# Designing a nanobody against an Agrobacterium DUF6916 protein

The target is a DUF6916 domain-containing protein from Agrobacterium.

Target sequence: MDIQRLSAEVFLPHIGADFSLLGDGDTVLMVKLADCRKYPRGTMPGTARTAFRLLFETAANQMPPRNDGIFTIQHETIGTVGPVHIGRVISDRADTAVLEIIFN

Starting nanobody, numbered sequentially along the chain: EVQLVESGGGQVETGGSLRLSCQASGSFSLIESMAWFRQRPGKEREFVATIDMVDDDITYGSSVKGRFTISRDNAKSTVYLQMNSLKPEDTAVYYCYAFYRLRESWGQGTQVTVSS

Structure prediction before any mutation:
């Protein structure tokens, strides 16, 4: 899917669903969409799209050695999104990694 | 930890109204967002409405926009879903959702049945 056509409304129905993140070197990371949140105040003037954030979760022991990277997001209904930068956020959940993507 | 309890489900005729409540226990003031989802018989769970608890930004699913209203009452630690102009297609189990400190919580659901 074209990144410019993305909105929070594409992802909101899929909170709780499984996604795949395809990274470098044939890396495949299975994740669950934990949250999708709009940031109207973070929307740049003149853009057609409200900024929004996705949070994905996976088991901490499934994480590749790097805490961030460039990934393609895959979902059976949404299709392919990316490549996009995804970063791990710090949390108090020792067994769970939380990954953040921001769309401006 | 946040625990969610839904109430207000029941049976109503087409064109009628119901108000669902989702009461949160624990750290209500720290909840970042709350939402309603529903699962119709034989269907996947679908998004109904969400409210950002920090700035009150609201988003509705296309099938309910104009008919349903999400709101909150902080004194009661409660989020509501006012459902108006109900249709048989709105028959589902309705689930409350909350996102808090990088964790999600789901309620156990409340049944809404809309008869012809």
């Amino acid at each position: 899917m074209d990144i410019q056509r993305l909105s929070a409304e594409v992802f909101l129905p899929h909170i709780g669903a499984d996604f795949s993140l395809l990274g470098d070197g044939d890396t495949v990371l299975m994740v669950k969409l934990a949250d999708c949140r709009k940031y109207p105040r973070g929307t740049m003037p003149g853009t057609a799209r409200t900024a929004f954030r996705l949070l994905f979760e996976t088991a901490a022991n499934q994480m590749p050695p790097r805490n961030d990277g460039i990934f393609t997001i895959q979902h059976e209904t949404i299709g392919t999104v990316g490549p996009v930068h995804i970063g791990r956020v710090i949390s108090d959940r020792a067994d769970t990694a939380v990954l953040e993507i921001i769309f401006n | 930890e946040v625990q969610l309890v839904e109430s207000g489900g029941g049976q109503v005729e087409t064109g009628g109204s119901l108000r669902l409540s989702c009461q949160a226990s624990g750290s209500f003031s720290l909840i970042e967002s709350m939402a309603w989802f529903r699962q119709r018989p034989g269907k996947e769970r679908e998004f109904v409405a969400t409210i950002d608890m920090v700035d009150d930004d609201i988003t509705y699913g296309s099938s309910v926009k104009g008919r349903f209203t999400i709101s909150r009452d902080n004194a009661k630690s409660t989020v509501y879903l006012q459902m108006n102009s109900l249709k048989p297609e709105d028959t589902a189990v309705y689930y409350c959702y909350a996102f808090y400190r990088l964790r999600e919580s789901w309620g156990q659901g409340t049944q809404v049945t809309v008869s012809s």

All structures and binding effects described here come from computation, not measurement.

## 1. Position 33

The first variant changes S to R at position 33 in CDR1, where serine only grazes target D35. The predicted affinity conferred by this mutation exceeds that of the starting design.

R33 forms a salt bridge with target D35, hydrogen-bonds to the backbone of C36 and packs against I15, although binder F47 loses contact with target L12. Arginine's reach and positive charge probably suit this acidic spot. This variant becomes the baseline.

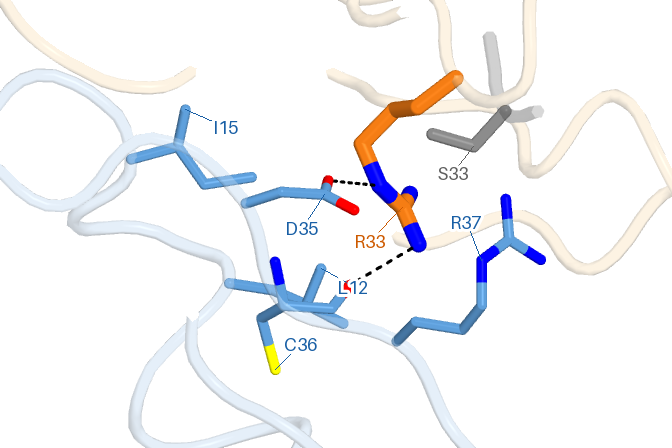
S to R at position 33 near target I15, D35 and C36, with the old side chain gray, the new one orange and target residues blue. Throughout, dashed lines are the polar contacts of just the one model drawn; the discussion ignores those that don't recur across predictions.

## 2. Position 53

Next comes M to L at position 53, a CDR2 residue with no consistent target contact. Applied to this binder, the mutation is predicted to be roughly neutral for binding.

Leucine makes no lasting contact either, so the swap of hydrophobic side chains likely goes unnoticed by the target. The baseline keeps M53.

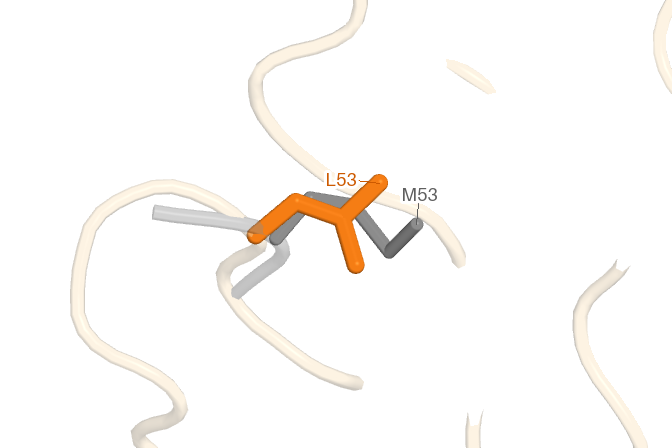
M to L at position 53, with no target residue near enough to draw.

## 3. Positions 33, 59 and 102

This variant combines R to H at position 33, T to P at position 59 in CDR2, and L to F at position 102 in CDR3. R33 engages target I15, D35 and C36, and T59 brushes target L12. L102 rests on target S91 and hydrogen-bonds through its backbone to R93. Relative to the baseline, these mutations sharply lower predicted affinity.

No reliable binding pose emerges. Histidine is shorter than arginine and mostly uncharged, proline constrains the backbone, and phenylalanine adds bulk, so any could be responsible. None is kept.

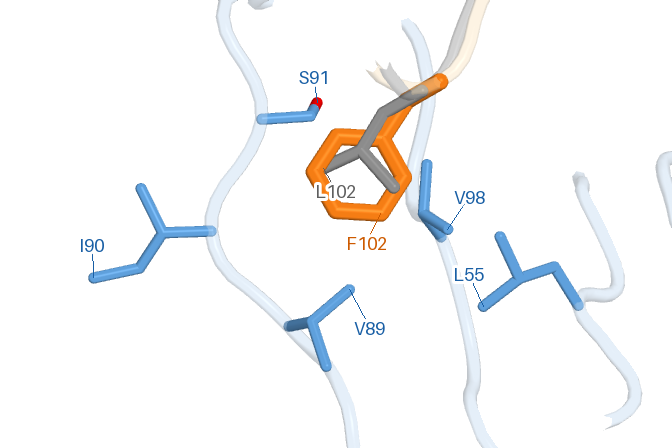
L to F at position 102, with target V89, S91 and V98.

## 4. Position 52

Here the mutation is D to L at position 52 in CDR2, where aspartate forms a salt bridge with target R37. The modelled affinity of this variant trails far behind the baseline's.

The binder can no longer be placed with confidence. Leucine is similar in size but cannot pair with a positive charge, which suggests that the salt bridge is an anchor. D52 stays.

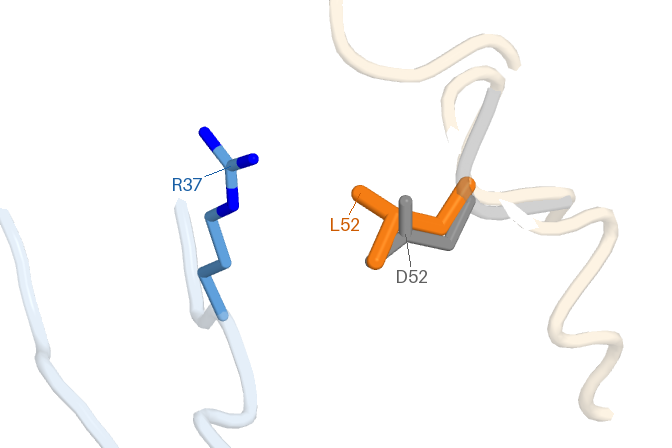
D to L at position 52, beside target R37.

## 5. Positions 30 and 54

This variant pairs L to I at position 30 in CDR1 with V to I at position 54 in CDR2. L30 has no regular target contact, and V54 just reaches target R37. Together, the mutations are predicted to be beneficial for binding.

I30 remains out of contact, while I54 packs against target R37. Its extra carbon may cover more of the arginine's side chain, though neither mutation is tested alone. Both enter the baseline.

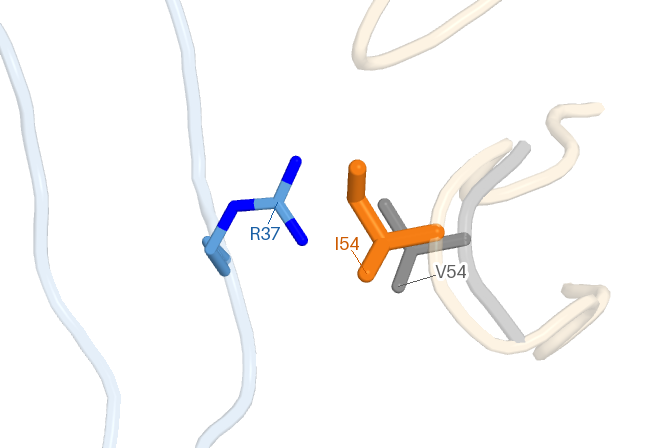
V to I at position 54, beside target R37.

## 6. Positions 57, 97 and 103

The mutations are D to Q at position 57 in CDR2, and Y to W at position 97 and R to L at position 103 in CDR3. D57 packs and forms a salt bridge with target K38. Y97 lies against target I15 and hydrogen-bonds to the backbone of A34. R103 forms a salt bridge with target D92 and packs on the like-charged R93. Against the baseline, this combination greatly reduces computed affinity.

The model finds no convincing complex. Two charge pairs and the tyrosine hydroxyl disappear at once, and their individual costs cannot be separated. The baseline stands.

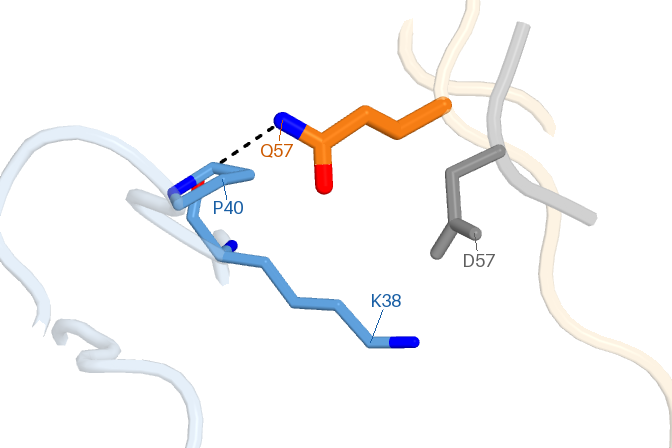
D to Q at position 57, with target K38 and P40.

## 7. Positions 97 and 99

Within CDR3, this variant makes Y to V at position 97 and F to K at position 99. Y97 contacts target I15 and A34, while F99 packs against target A34, D35 and L55. The expected affinity falls far short of the baseline's.

The pose becomes uncertain. Valine has neither tyrosine's reach nor its hydroxyl, and lysine brings charge to a partly hydrophobic patch, so lost aromatic packing is a plausible cause. Both rings are retained.

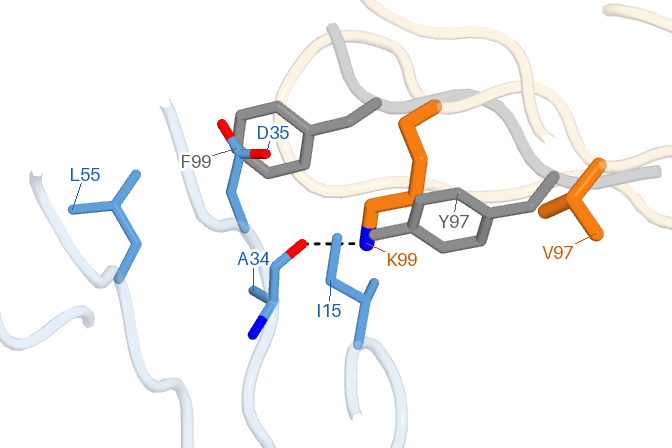
Y to V at position 97 and F to K at position 99, with target I15, A34, D35 and L55.

## 8. Position 104

Now consider E to A at position 104 in CDR3, where glutamate sits near the like-charged target E57. The mutation is predicted to leave binding about the same.

A104 makes only glancing contact with target E57. Removing a like charge brings no clear gain, perhaps because the repulsion is weak or offset by other interactions. The baseline keeps E104.

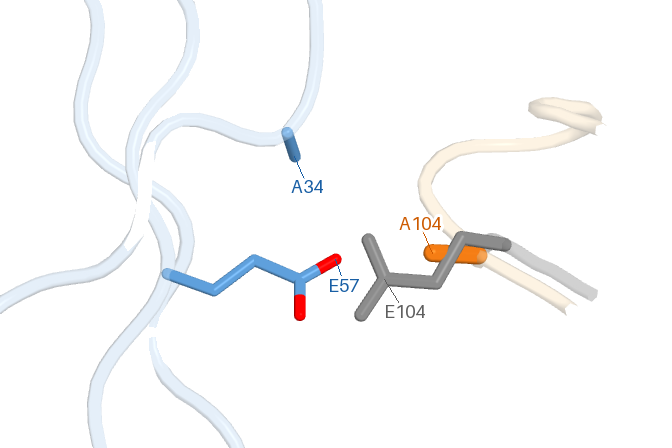
E to A at position 104, with target A34 and E57.

## 9. Positions 28, 32 and 34

Three CDR1 mutations come together: F to L at position 28, E to N at position 32, and M to V at position 34. F28 and M34 have no stable target contact. E32, which paired with target R37 in the starting design, now lies near the like-charged target D35. Compared with the baseline, the set raises predicted affinity.

None of the new residues touches the target consistently, but binder framework residue R45 gains a hydrogen bond to the backbone of target G16. Relieved repulsion or a subtly reshaped loop could explain the gain, and no single mutation can be credited. All three join the baseline.

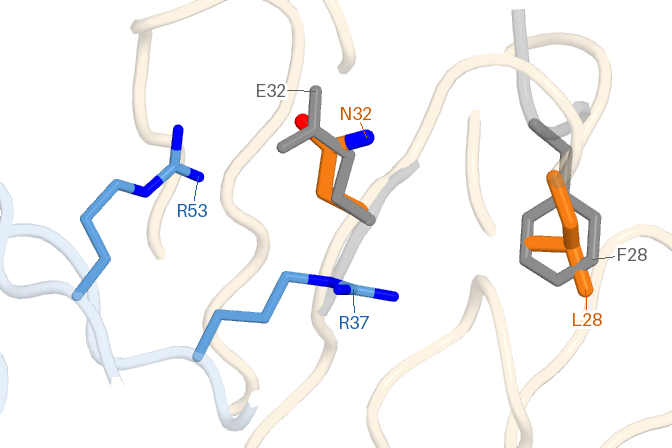
F to L at position 28 and E to N at position 32, with target R37 and R53.

## 10. Position 33

This variant makes R to S at position 33, restoring the starting residue. In the baseline, R33 bonds to target D35 and the backbone of C36. The affinity predicted with serine is far below the baseline's.

S33 scarcely reaches target D35, and new packing between binder T50 and target L12 does not compensate. Together with variant 1, this isolates arginine's contribution, which probably comes from its polar bonds. R33 stays.

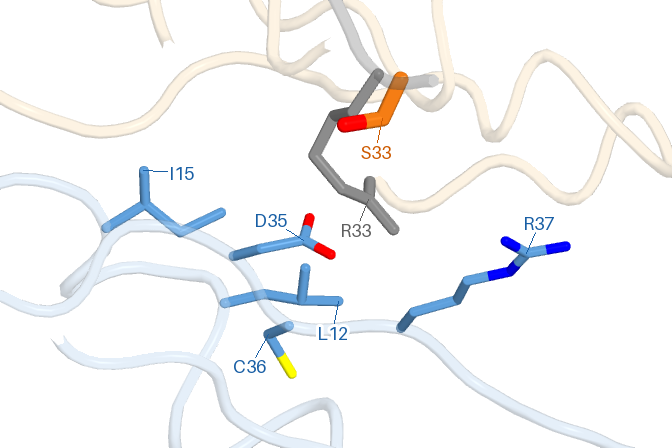
R to S at position 33, with target I15, D35 and C36.

## 11. Position 33

The mutation here is R to D at position 33, again replacing the partner of target D35 and C36. It is predicted to be highly detrimental to binding.

No dependable pose is found. Aspartate cannot make the salt bridge and would likely repel target D35. The baseline is unchanged.

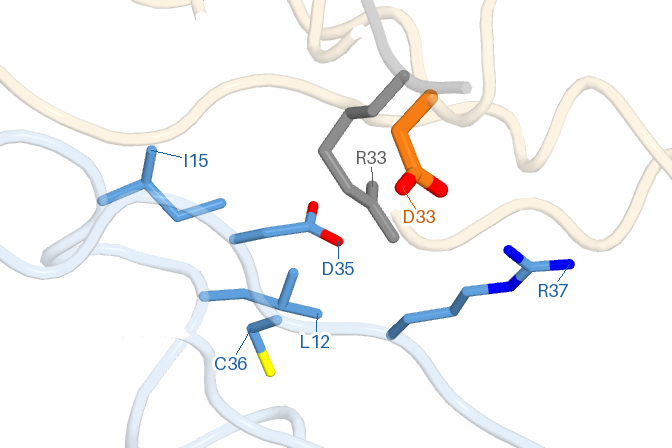
R to D at position 33, with target I15, D35 and C36.

## 12. Positions 55 and 57

In CDR2, this variant combines D to Y at position 55 with D to E at position 57. Binder D55 forms a salt bridge with target R37, and D57 packs and pairs with target K38. Relative to the baseline, the mutations lower modelled affinity substantially.

Y55 packs against target R37, Y39 and P40, binder E57 preserves the K38 contacts, and binder N32 gains a backbone hydrogen bond to target R37. However, position 55 loses its salt bridge, binder R45 loses its bond to target G16, and binder E104 loses a salt bridge it has in the baseline with target R93. Added packing apparently cannot replace these polar interactions. Neither mutation is kept.

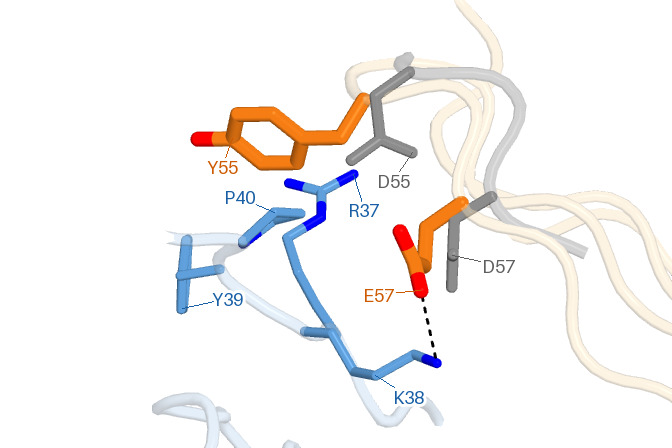
D to Y at position 55 and D to E at position 57, with target R37, K38, Y39 and P40.

## 13. Positions 54, 55 and 102

The mutations are I to M at position 54, D to N at position 55, and L to T at position 102. Binder I54 packs on target R37, and D55 pairs with its charge. L102 rests on target S91 and V98, with a backbone hydrogen bond to R93. The computed affinity of this variant lags well behind the baseline's.

M54 still packs on target R37, but N55 merely skims K38. T102 keeps the packing and hydrogen-bonds to target D92 instead of R93. Binder R33 gains contact with target I15, while binder E104 loses its R93 salt bridge. Variant 12 also loses the salt bridges at positions 55 and 104, which implicates them without proving the point. The baseline stands.

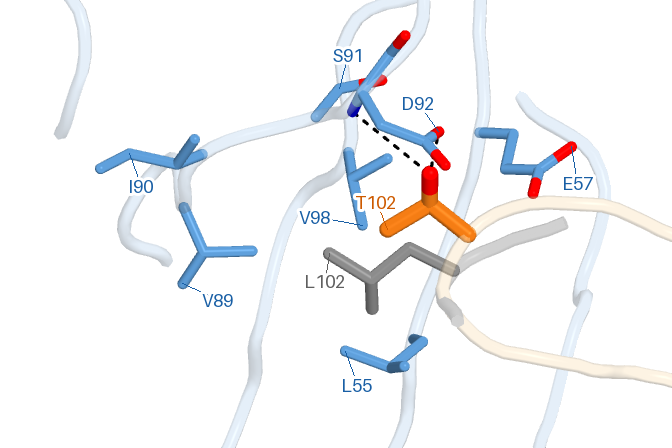
L to T at position 102, with target S91, D92 and V98.

## 14. Positions 33, 99 and 103

This variant makes R to V at position 33, F to M at position 99, and R to A at position 103. The arginines pair with target D35 and D92 respectively, and F99 covers target A34, D35 and L55. The combination is predicted to harm binding severely.

The complex has no well-defined pose. Losing R33 might suffice, judging by variants 10 and 11, so we learn little about the other positions. Nothing carries forward.

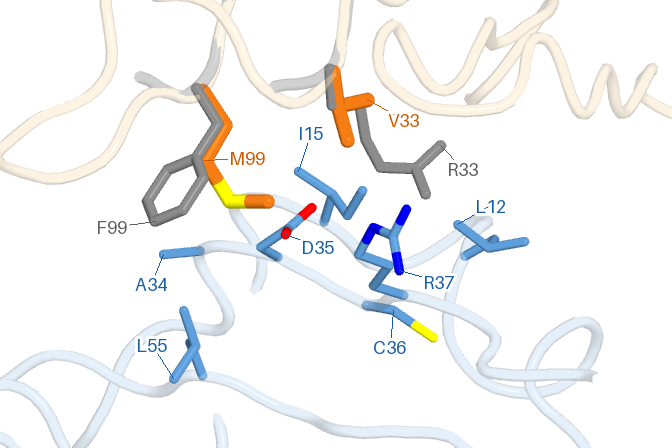
R to V at position 33 and F to M at position 99, laid onto the earlier design's pose near target A34, D35, C36 and L55.

## 15. Positions 54, 99 and 102

Here we have I to M at position 54, F to L at position 99, and L to F at position 102. The old residues pack, respectively, against target R37, the A34/D35/L55 patch, and S91 and V98. Against the baseline, these mutations cut expected affinity steeply.

The model cannot settle on a pose. All three positions stay hydrophobic, which suggests that shape matters at one or more of them. The baseline is retained.

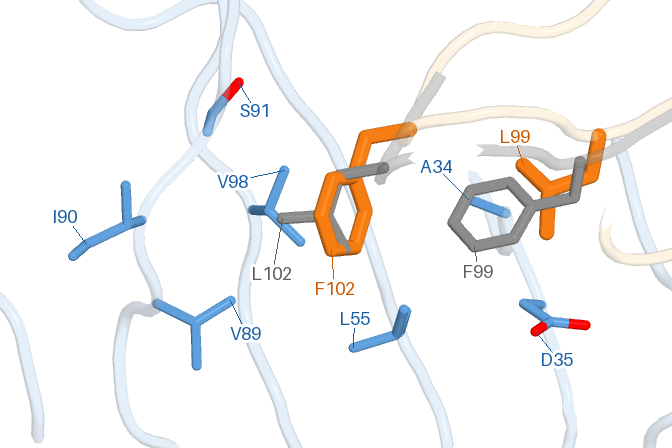
F to L at position 99 and L to F at position 102, with target A34, D35, L55, S91 and V98.

## 16. Positions 33, 52 and 59

This variant combines R to K at position 33, D to N at position 52, and T to D at position 59. R33 bonds to target D35 and C36, D52 packs and pairs with target R37, and T59 rests on target L12. The predicted affinity is much weaker than the baseline's.

No trustworthy pose results. Lysine keeps the charge but offers fewer hydrogen-bond donors, asparagine gives up a salt bridge, and aspartate puts charge beside a leucine. Any could contribute, and none is adopted.

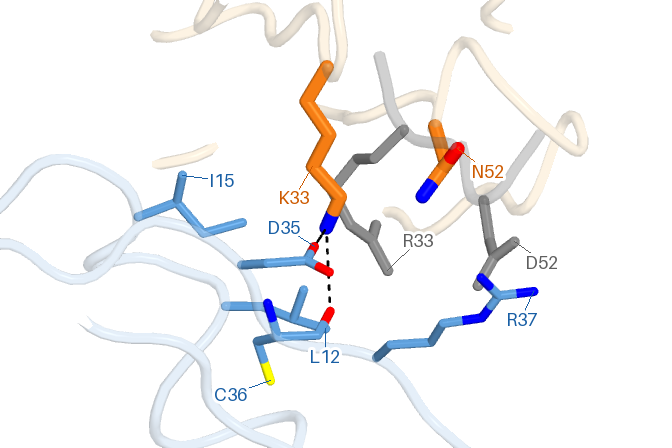
R to K at position 33 and D to N at position 52, with target D35, C36 and R37.

## What the predictions favor

The best design is variant 9, which differs from the start by L28, I30, N32, R33, V34 and I54. Its predicted binding is far better than the starting design's, and its modelled interface is moderately confident.

Final sequence: EVQLVESGGGQVETGGSLRLSCQASGSLSIINRVAWFRQRPGKEREFVATIDMIDDDITYGSSVKGRFTISRDNAKSTVYLQMNSLKPEDTAVYYCYAFYRLRESWGQGTQVTVSS

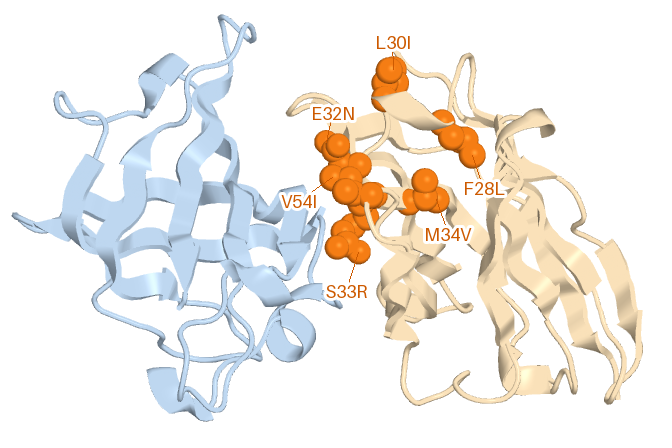
The final complex, with the target pale blue, the binder pale orange and side chains that differ from the start as orange spheres.

The predictions favor a binder that matches the target's charges. Single mutations give the clearest support to arginine at position 33, facing target D35 and the C36 backbone, and aspartate at position 52, facing target R37. Evidence from combined mutations also favors D55 and D57 opposite target R37 and K38, R103 opposite target D92, and an uncharged residue at position 32.

Around these charges, the models favor well-fitted packing: I54 on target R37, Y97 on target I15 with a hydrogen bond to A34, F99 on target A34, D35 and L55, and L102 on target S91 and V98. Binder F37, F47 and T59 cover target I15, P13 and L12, respectively. Positions 53 and 104 tolerate the substitutions tried.

The predictions argue against placing negative charge near target D35, trading salt bridges for bulk, or assuming that one hydrophobic side chain can stand in for another at packed positions.